The target was a bacterial phospholipid-binding protein of the PBP family, represented by a sequence that may be only one domain of it: MLILTSPDFNPGETIPVRFTCDGDNVSPAFRWTGLPEGTKELLLVCDDPDAPSGIFRHWAAWGISPESGFLRSGFGPETLEPGFHQAINDFGKPGYGGPCPPEGVTPHAYHFRLSALREPITTAASGASCEEIITLAQPKVIEFTELVGFYGR

Its site combined strands and loops and was approached by a helical minibinder of 88 residues, which began as: GEVRRLYRRFLRFMERYIEKYGELDEDDPIYRQIKRSRKNPESELARKAFFIRARHVLKVAYEEVKDKDPELAREVEELLREVEEVLG

Co-folded model of the target and the binder:
């Protein structure tokens, strides 16, 4: 059974400010176990399904190798690593855009979804949106799981 | 309601699990948080956080017993399904 955790926050905890629009605005680190047989690539998506405008997608990162069991923290809009790809997020910028809910409202839940893919995503257009990547990935998903944290301003 | 009943079923499952197999990983901070959460959560945020953590604990329990206790593994899967429904 696929399990996703982070050394930076526990499930149901407040996401540290470093990983939000109020801090360094970079991605958290992640660890995973229990990958299904046949996994060739991983896709990691961050979204806020409770946003007023509908599901707001903060990040989609793919090309993640299943072998390490770990993805480091510190990805920002312009961070590039070989084999690692990031979509244009719903802020209209490449890469990770952290939690940034309206001030003075109940904290929002931010879902980090890890999908184990039976085939790599190789057909993404340059400048693909998170939604486009999720659509390309959908028929390849063997199993998915999520890590959920909260953030409020 | 149905959320309070699920909360009680989870706690009873944890008690039965510990009696039969002992503690899960006591160094797991998520497991420790669940053990300390003996009081019914009062806010929607606290309730959501509780079931997010319960989901993690149930997945860990499943991996521990899936090959050695198929009946308990099936109970864990039923609880996971219900927790997922509460979380939406």
């Amino acid at each position: 059974m696929l399990i996703l955790t982070s050394p930076d926050f526990n499930p149901g905890e407040t996401i540290p400010v470093r990983f939000t629009c109020d801090g360094d605005n970079v991605s958290p680190a992640f660890r995973w176990t229990g990958l299904p047989e046949g996994t060739k690539e991983l896709l990691l998506v961050c979204d806020d399904p409770d946003a007023p405008s509908g599901i707001f997608r903060h990040w989609a990162a793919w090309g993640i190798s299943p072998e390490s069991g770990f993805l480091r923290s510190g990805f920002g809009p312009e961070t590039l690593e070989p084999g690692f790809h990031q979509a244009i997020n719903d802020f209209g910028k490449p890469g990770y855009g952290g939690p940034c809910p309206p001030e003075g409202v109940t904290p929002h839940a931010y879902h980090f979804r890890l999908s184990a893919l039976r085939e790599p995503i190789t057909t993404a257009a340059s400048g693909a949106s998170c939604e486009e990547i999720i659509t390309l990935a959908q028929p390849k998903v063997i199993e998915f799981t999520e890590l959920v944290g909260f953030y409020g301003r | 309601g149905e959320v309070r009943r699920l909360y009680r079923r989870f706690l009873r499952f944890m008690e039965r699990y510990i009696e039969k197999y002992g503690e899960l990983d006591e160094d797991d901070p998520i497991y420790r948080q669940i053990k300390r959460s003996r009081k019914n959560p009062e806010s929607e945020l606290a309730r959501k956080a509780f079931f997010i953590r319960a989901r993690h604990v149930l997945k860990v329990a499943y991996e521990e017993v899936k090959d050695k206790d198929p009946e308990l593994a099936r109970e864990v899967e039923e609880l996971l399904r219900e927790v997922e429904e509460v979380l939406g």

On the target, the strands supplied Ile3, Thr5, Thr145, Glu146, Val148 and Phe150. Around them lay Met1 and Leu2 at the amino terminus, a loop from Asn10 to Thr14, and the loop residues Asp50, Thr106 and Pro107. All structures and binding outcomes described here were computed rather than measured. Each variant carried one substitution in the binder and was compared with the running best, initially the starting design.

The first variant changed Ala49 to Arg in helix 3, where alanine had rested against the target's Gly12. The substitution probably left the binder holding the target more tightly, and it became the running best. Arginine hydrogen-bonded to Thr14 and the Gly12 backbone and packed on Phe150, suggesting that its length and polar tip reached surface that a methyl group could not. Elsewhere, the binder's His56 met Pro11, while Ile30 left Asn10 and Lys59 lost a hydrogen bond to the Leu2 backbone.

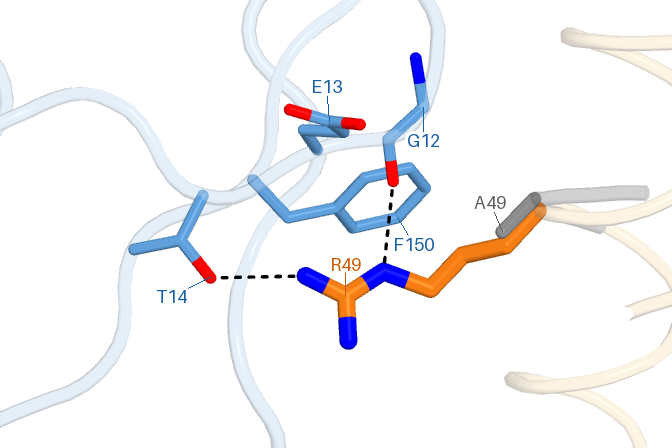
Ala49 to Arg beside Gly12, Glu13, Thr14 and Phe150, with the old side chain in gray, the new one in orange and target residues in blue. These views use one predicted model apiece and draw its polar contacts as dashes; some don't hold up in repeat predictions, and the text doesn't count them.

Further along helix 3, Arg55 packed against the target's Glu146 and formed a salt bridge with it. In the model, changing Arg55 to Asp appeared to make the binder worse at binding. Aspartate made no lasting contact with the target. The likely cost was twofold: the ion pair was gone, and a negative charge now stood near an acidic residue.

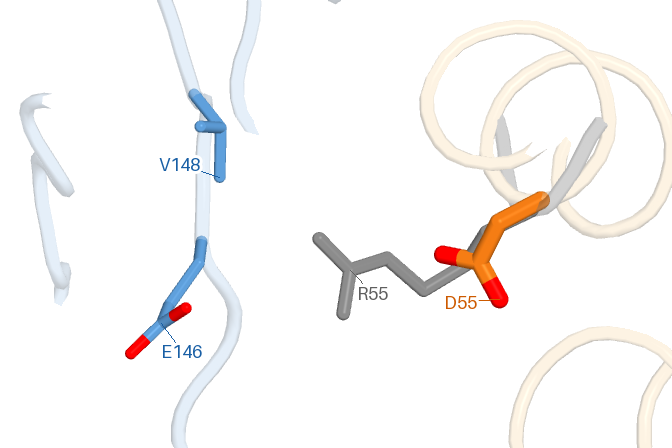
Arg55 to Asp, with the target's Glu146 and Val148.

Leu45, also in helix 3, lay against the target's Pro107 and Phe150. The Leu45 to Phe variant was assessed against the running best, and its predicted binding was judged worse. The ring kept both partners and added Thr106, but Arg49 lost its hydrogen bond to Thr14 while settling against Gly12, and Ile52 came away from Gly12. The extra bulk may have disturbed neighboring contacts more than it helped.

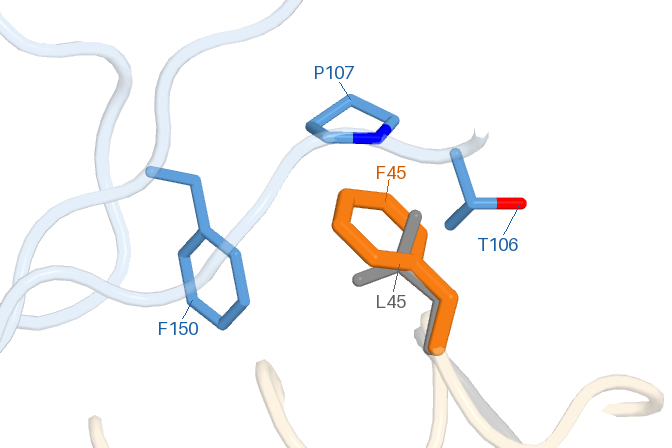
Leu45 to Phe, with the target's Thr106, Pro107 and Phe150.

Gln33 in helix 2 had hydrogen-bonded to the target's Glu13 in the starting design but had no stable partner in the running best. Changing Gln33 to Asn probably left binding about as tight as before, and glutamine stayed. The shorter amide only grazed Asn10 and Glu13, so little seemed to be gained or lost.

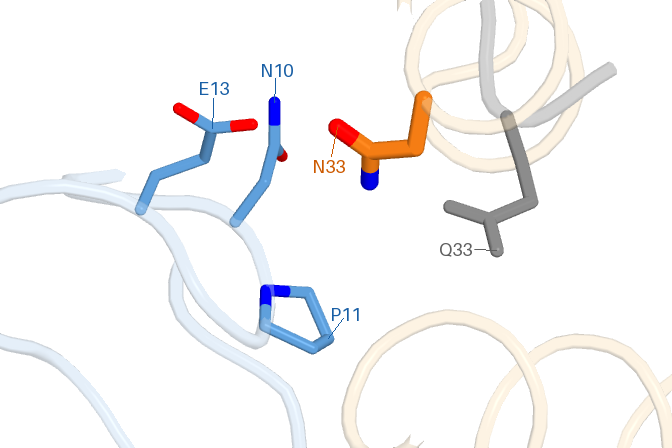
Gln33 to Asn, with the target's Asn10, Pro11 and Glu13.

Ile52 in helix 3 packed on the target's Pro11, Gly12, Val148 and Phe150, spanning loop and strand. In the model, Ile52 to Ser made the binder far worse at binding. Serine retained only Pro11, His56 lost that same proline, and Arg49 lost its hydrogen bond to Thr14. New contacts elsewhere, including a salt bridge from the binder's Lys48 to the target's Asp50, did not compensate. A small polar side chain presumably left this largely hydrophobic patch poorly filled.

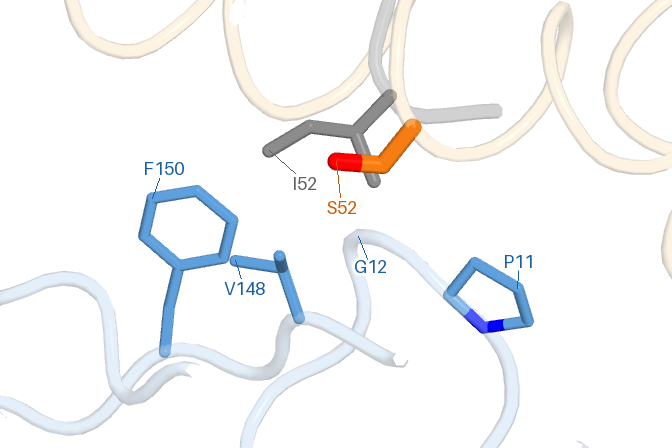
Ile52 to Ser, with the target's Pro11, Gly12, Val148 and Phe150.

In helix 4, Leu80 touched the target's Met1. When the Leu80 to Met variant was compared with the running best, its computed binding was judged equivalent, and leucine was retained. Methionine packed on Met1 too, as might be expected of another nonpolar side chain of similar size.

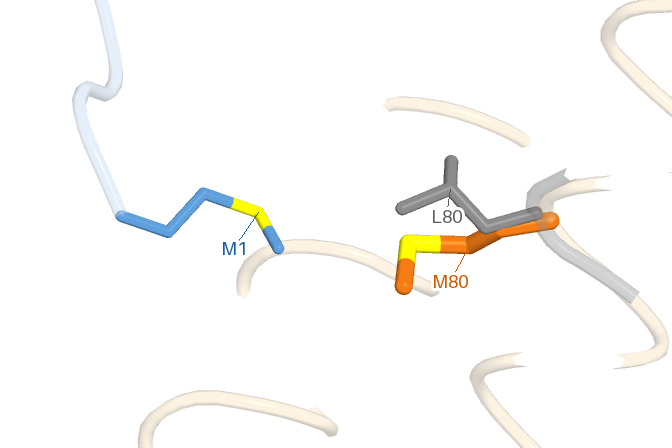
Leu80 to Met, with the target's Met1.

Tyr62 in helix 3 also leaned on the target's Met1. Changing Tyr62 to Gly was predicted to loosen binding. Glycine offered no steady contact, and Leu80 lost Met1 as well, although Ile30 regained Asn10. Removing the ring probably dismantled the nonpolar cradle around the methionine, and glycine may also have made the helix less stable.

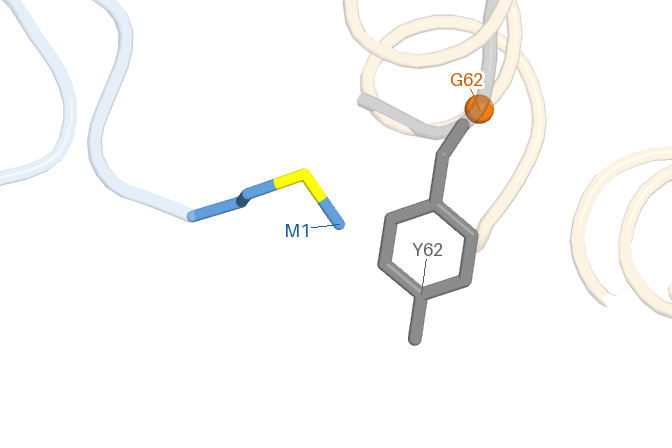
Tyr62 to Gly, with the target's Met1.

Ile30 in helix 2 had begun against the target's Asn10 and Pro11 but no longer held either consistently. In the model, Ile30 to Thr appeared to make the binder better at binding, and this variant became the running best, carrying Arg49 with it. Threonine packed on Pro11, while Arg49 gave up its hydrogen bond to Thr14. A smaller, partly polar side chain may have sat more comfortably against the loop, though the contacts explained the gain only in part.

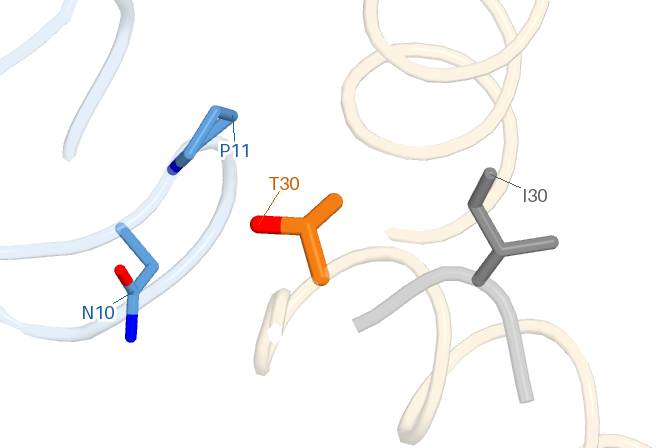
Ile30 to Thr, with the old binder laid onto the new pose and the target's Asn10 and Pro11 drawn.

The binder's Met14, in helix 1, had no regular contact with the target. Set against the running best, the Met14 to Leu variant was judged equivalent in predicted binding and was not kept. Leucine likewise stayed clear of the target, consistent with a conservative exchange away from the interface.

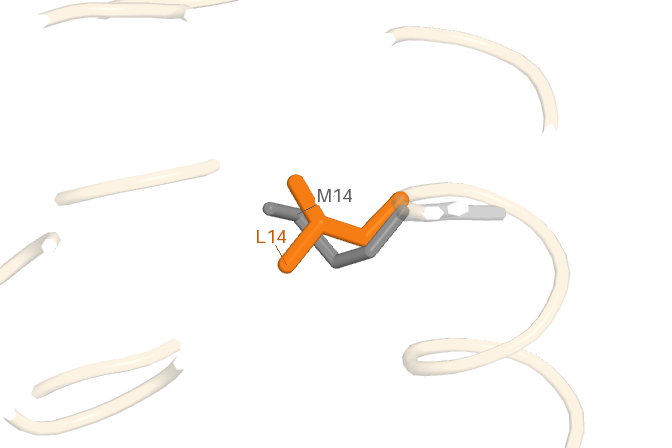
Met14 to Leu, with no target residue close enough to be drawn.

Arg38 lay in a binder loop and had no partner on the target. Changing Arg38 to Lys probably left the binder holding on just as tightly, and arginine remained. Lysine preserved the positive charge and found no partner either.

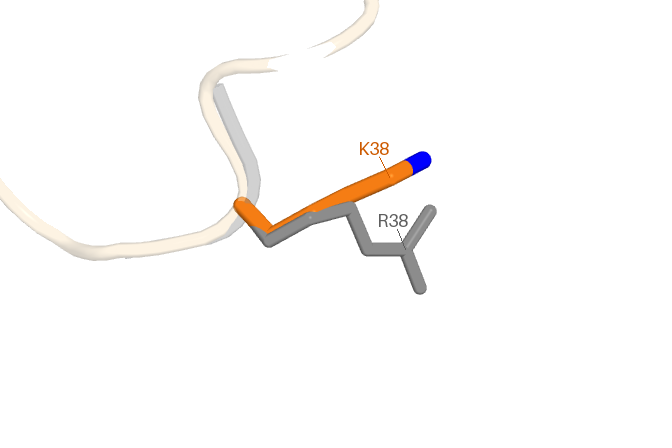
Arg38 to Lys, with no target residue near enough to be drawn.

Pro29 in helix 2 packed on the target's Asn10. In the model, Pro29 to Ser appeared to weaken binding. Serine merely brushed Asn10, and a salt bridge that the binder's Arg53 had by then formed with the target's Glu13 disappeared. Proline's rigid ring may have both supplied packing surface and steadied this end of the helix beside the target loop.

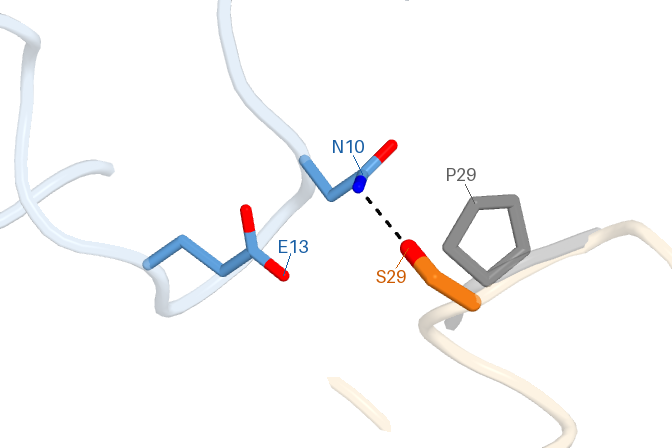
Pro29 to Ser, with the target's Asn10 and Glu13.

Asn40, another binder loop residue, made no sustained contact with the target. The Asn40 to Pro variant was compared with the running best, judged equivalent in computed binding and set aside. Proline stayed off the target too, but Arg53 traded its salt bridge with Glu13 for a hydrogen bond to the Gly12 backbone. One polar link to this loop apparently could stand in for another.

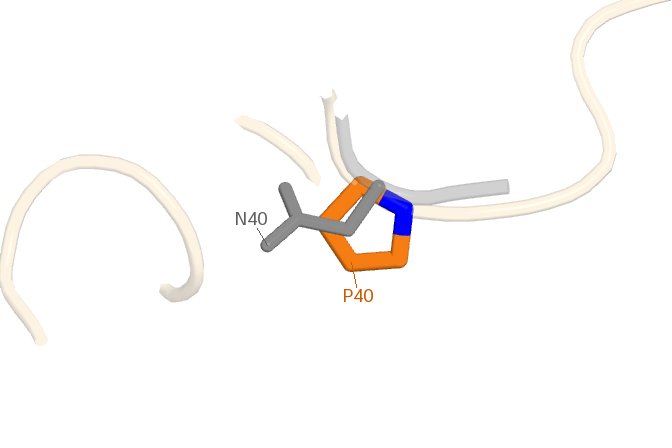
Asn40 to Pro, with no target residue close enough to be drawn.

The next variant returned to Leu80, still resting on the target's Met1. Changing Leu80 to Lys probably left the binder less tightly bound. Lysine also packed on Met1, so the contacts alone did not explain the loss. Since methionine had been tolerated here, the likely difficulty was a charged group in a nonpolar setting.

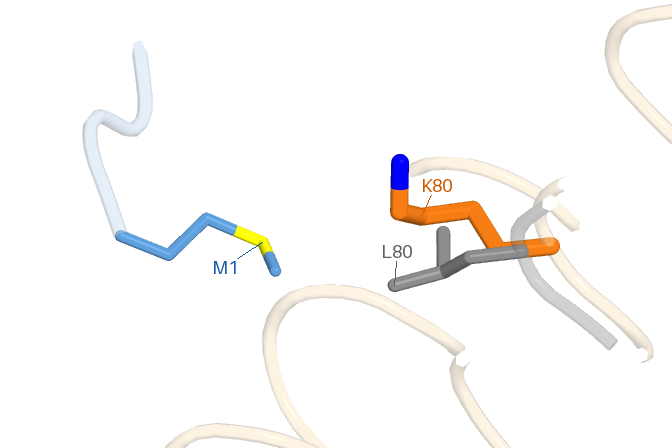
Leu80 to Lys, with the target's Met1.

Lys59 in helix 3 lay along the target's Met1 and Ile3 and hydrogen-bonded to Thr145. In the model, Lys59 to Asn made the binder worse at binding. Asparagine kept the packing but not the hydrogen bond, and Leu80 slipped off Met1, while Leu45 picked up Thr106. Lysine's length probably let it cover nonpolar surface and still deliver an amino group to the threonine.

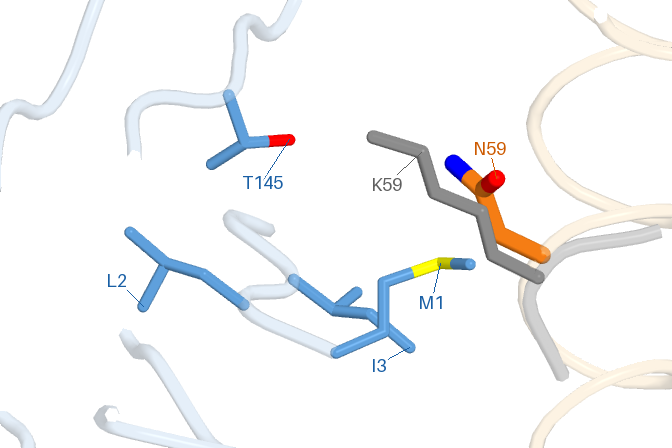
Lys59 to Asn, with the target's Met1, Leu2, Ile3 and Thr145.

One helical turn further on, Glu63 packed on the target's Met1 and hydrogen-bonded to its backbone. The Glu63 to Gln variant was judged equivalent to the running best in predicted binding, so glutamate stayed. Glutamine reproduced both interactions, suggesting that the negative charge was dispensable.

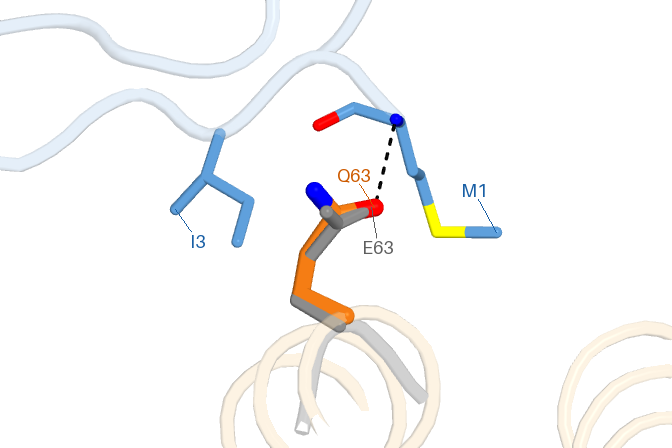
Glu63 to Gln, with the target's Met1 and Ile3.

Arg53 in helix 3 formed a salt bridge with the target's Glu13 in the running best. Changing Arg53 to Leu was predicted to loosen binding. Leucine scarcely reached Pro11, and Pro29 lost Asn10, although Arg49 recovered its hydrogen bond to Thr14. Unlike arginine, leucine could pair with neither the glutamate nor the loop's backbone oxygens, which probably accounted for the loss.

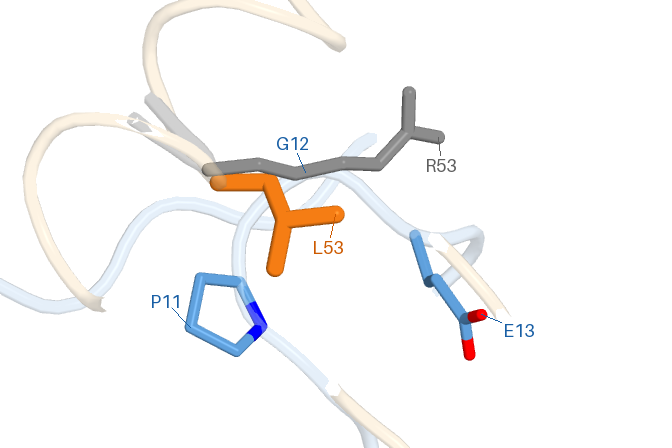
Arg53 to Leu, with the target's Pro11, Gly12 and Glu13.

Another variant revisited Glu63, with its packing and backbone hydrogen bond to the target's Met1. In the model, Glu63 to Asp left the binder no better or worse at binding, and it was not adopted. Aspartate maintained both interactions despite being shorter. Together with the glutamine result, this suggested that hydrogen bonding mattered more here than exact length or charge.

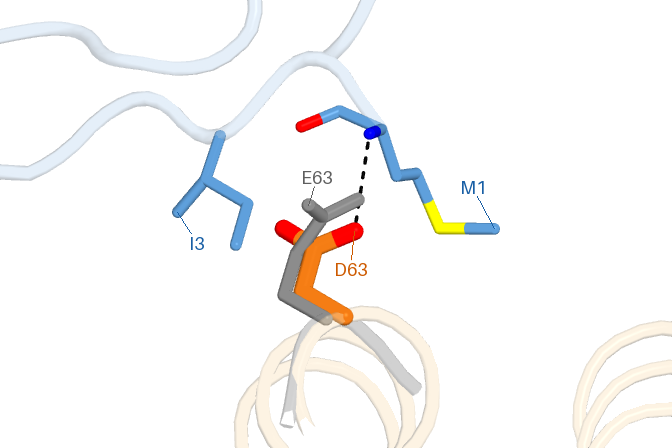
Glu63 to Asp, with the target's Met1 and Ile3.

By this stage, Arg49 was in steady contact only with the target's Phe150. The Arg49 to Met variant was assessed against the running best, and its predicted binding was judged worse. Methionine packed on Phe150 as well, and Arg53 gained a hydrogen bond to the Gly12 backbone, so the contacts gave no clear explanation. Arginine's advantage over both alanine and methionine may have come from its charge or from intermittent hydrogen bonds to the loop.

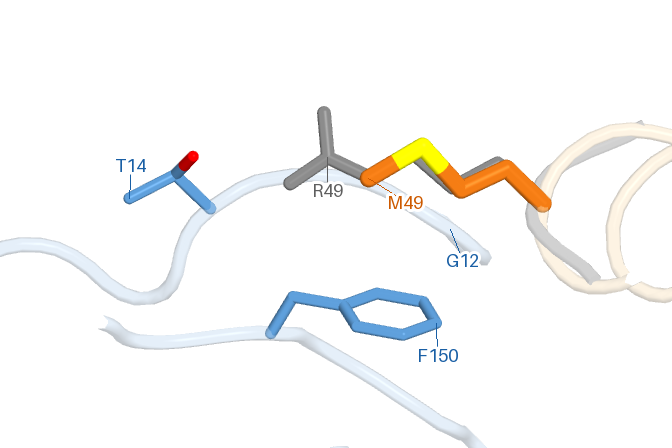
Arg49 to Met, with the target's Gly12, Thr14 and Phe150.

The best design overall therefore combined Ala49 to Arg with Ile30 to Thr. It had a confidently modelled interface and was predicted to bind far better than the starting design. Its sequence was: GEVRRLYRRFLRFMERYIEKYGELDEDDPTYRQIKRSRKNPESELARKRFFIRARHVLKVAYEEVKDKDPELAREVEELLREVEEVLG

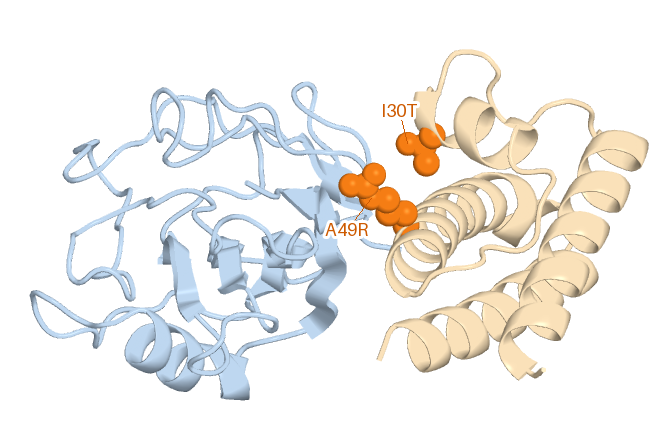
The whole final complex, with the target in pale blue, the binder in pale orange and the side chains that differ from the start as orange spheres.

For this target, the predictions favored an interface carried mainly by helix 3, with hydrophobic Ile52 filling the patch formed by the target's Pro11, Gly12, Val148 and Phe150. Beside it, they preferred leucine to a bulkier ring at binder position 45. Around the target's Met1, they favored Tyr62, a nonpolar leucine or methionine at position 80, and a hydrogen-bonding side chain at position 63, where glutamate, glutamine and aspartate served alike.

They also favored long, basic side chains on the binder: Arg49 against Phe150, Arg53 toward Glu13 and its loop, Arg55 at Glu146 and Lys59 reaching Thr145. In helix 2, compact Pro29 and Thr30 suited the target's Asn10 and Pro11, while the substitutions tried at binder positions 14, 33, 38 and 40 made little difference. The changes to avoid, by these predictions, were stripping the side chain back at 52 or 62, replacing the proline at 29 with serine, putting an acid opposite Glu146 or a lysine at 80, and trading the basic side chains for shorter or nonpolar ones.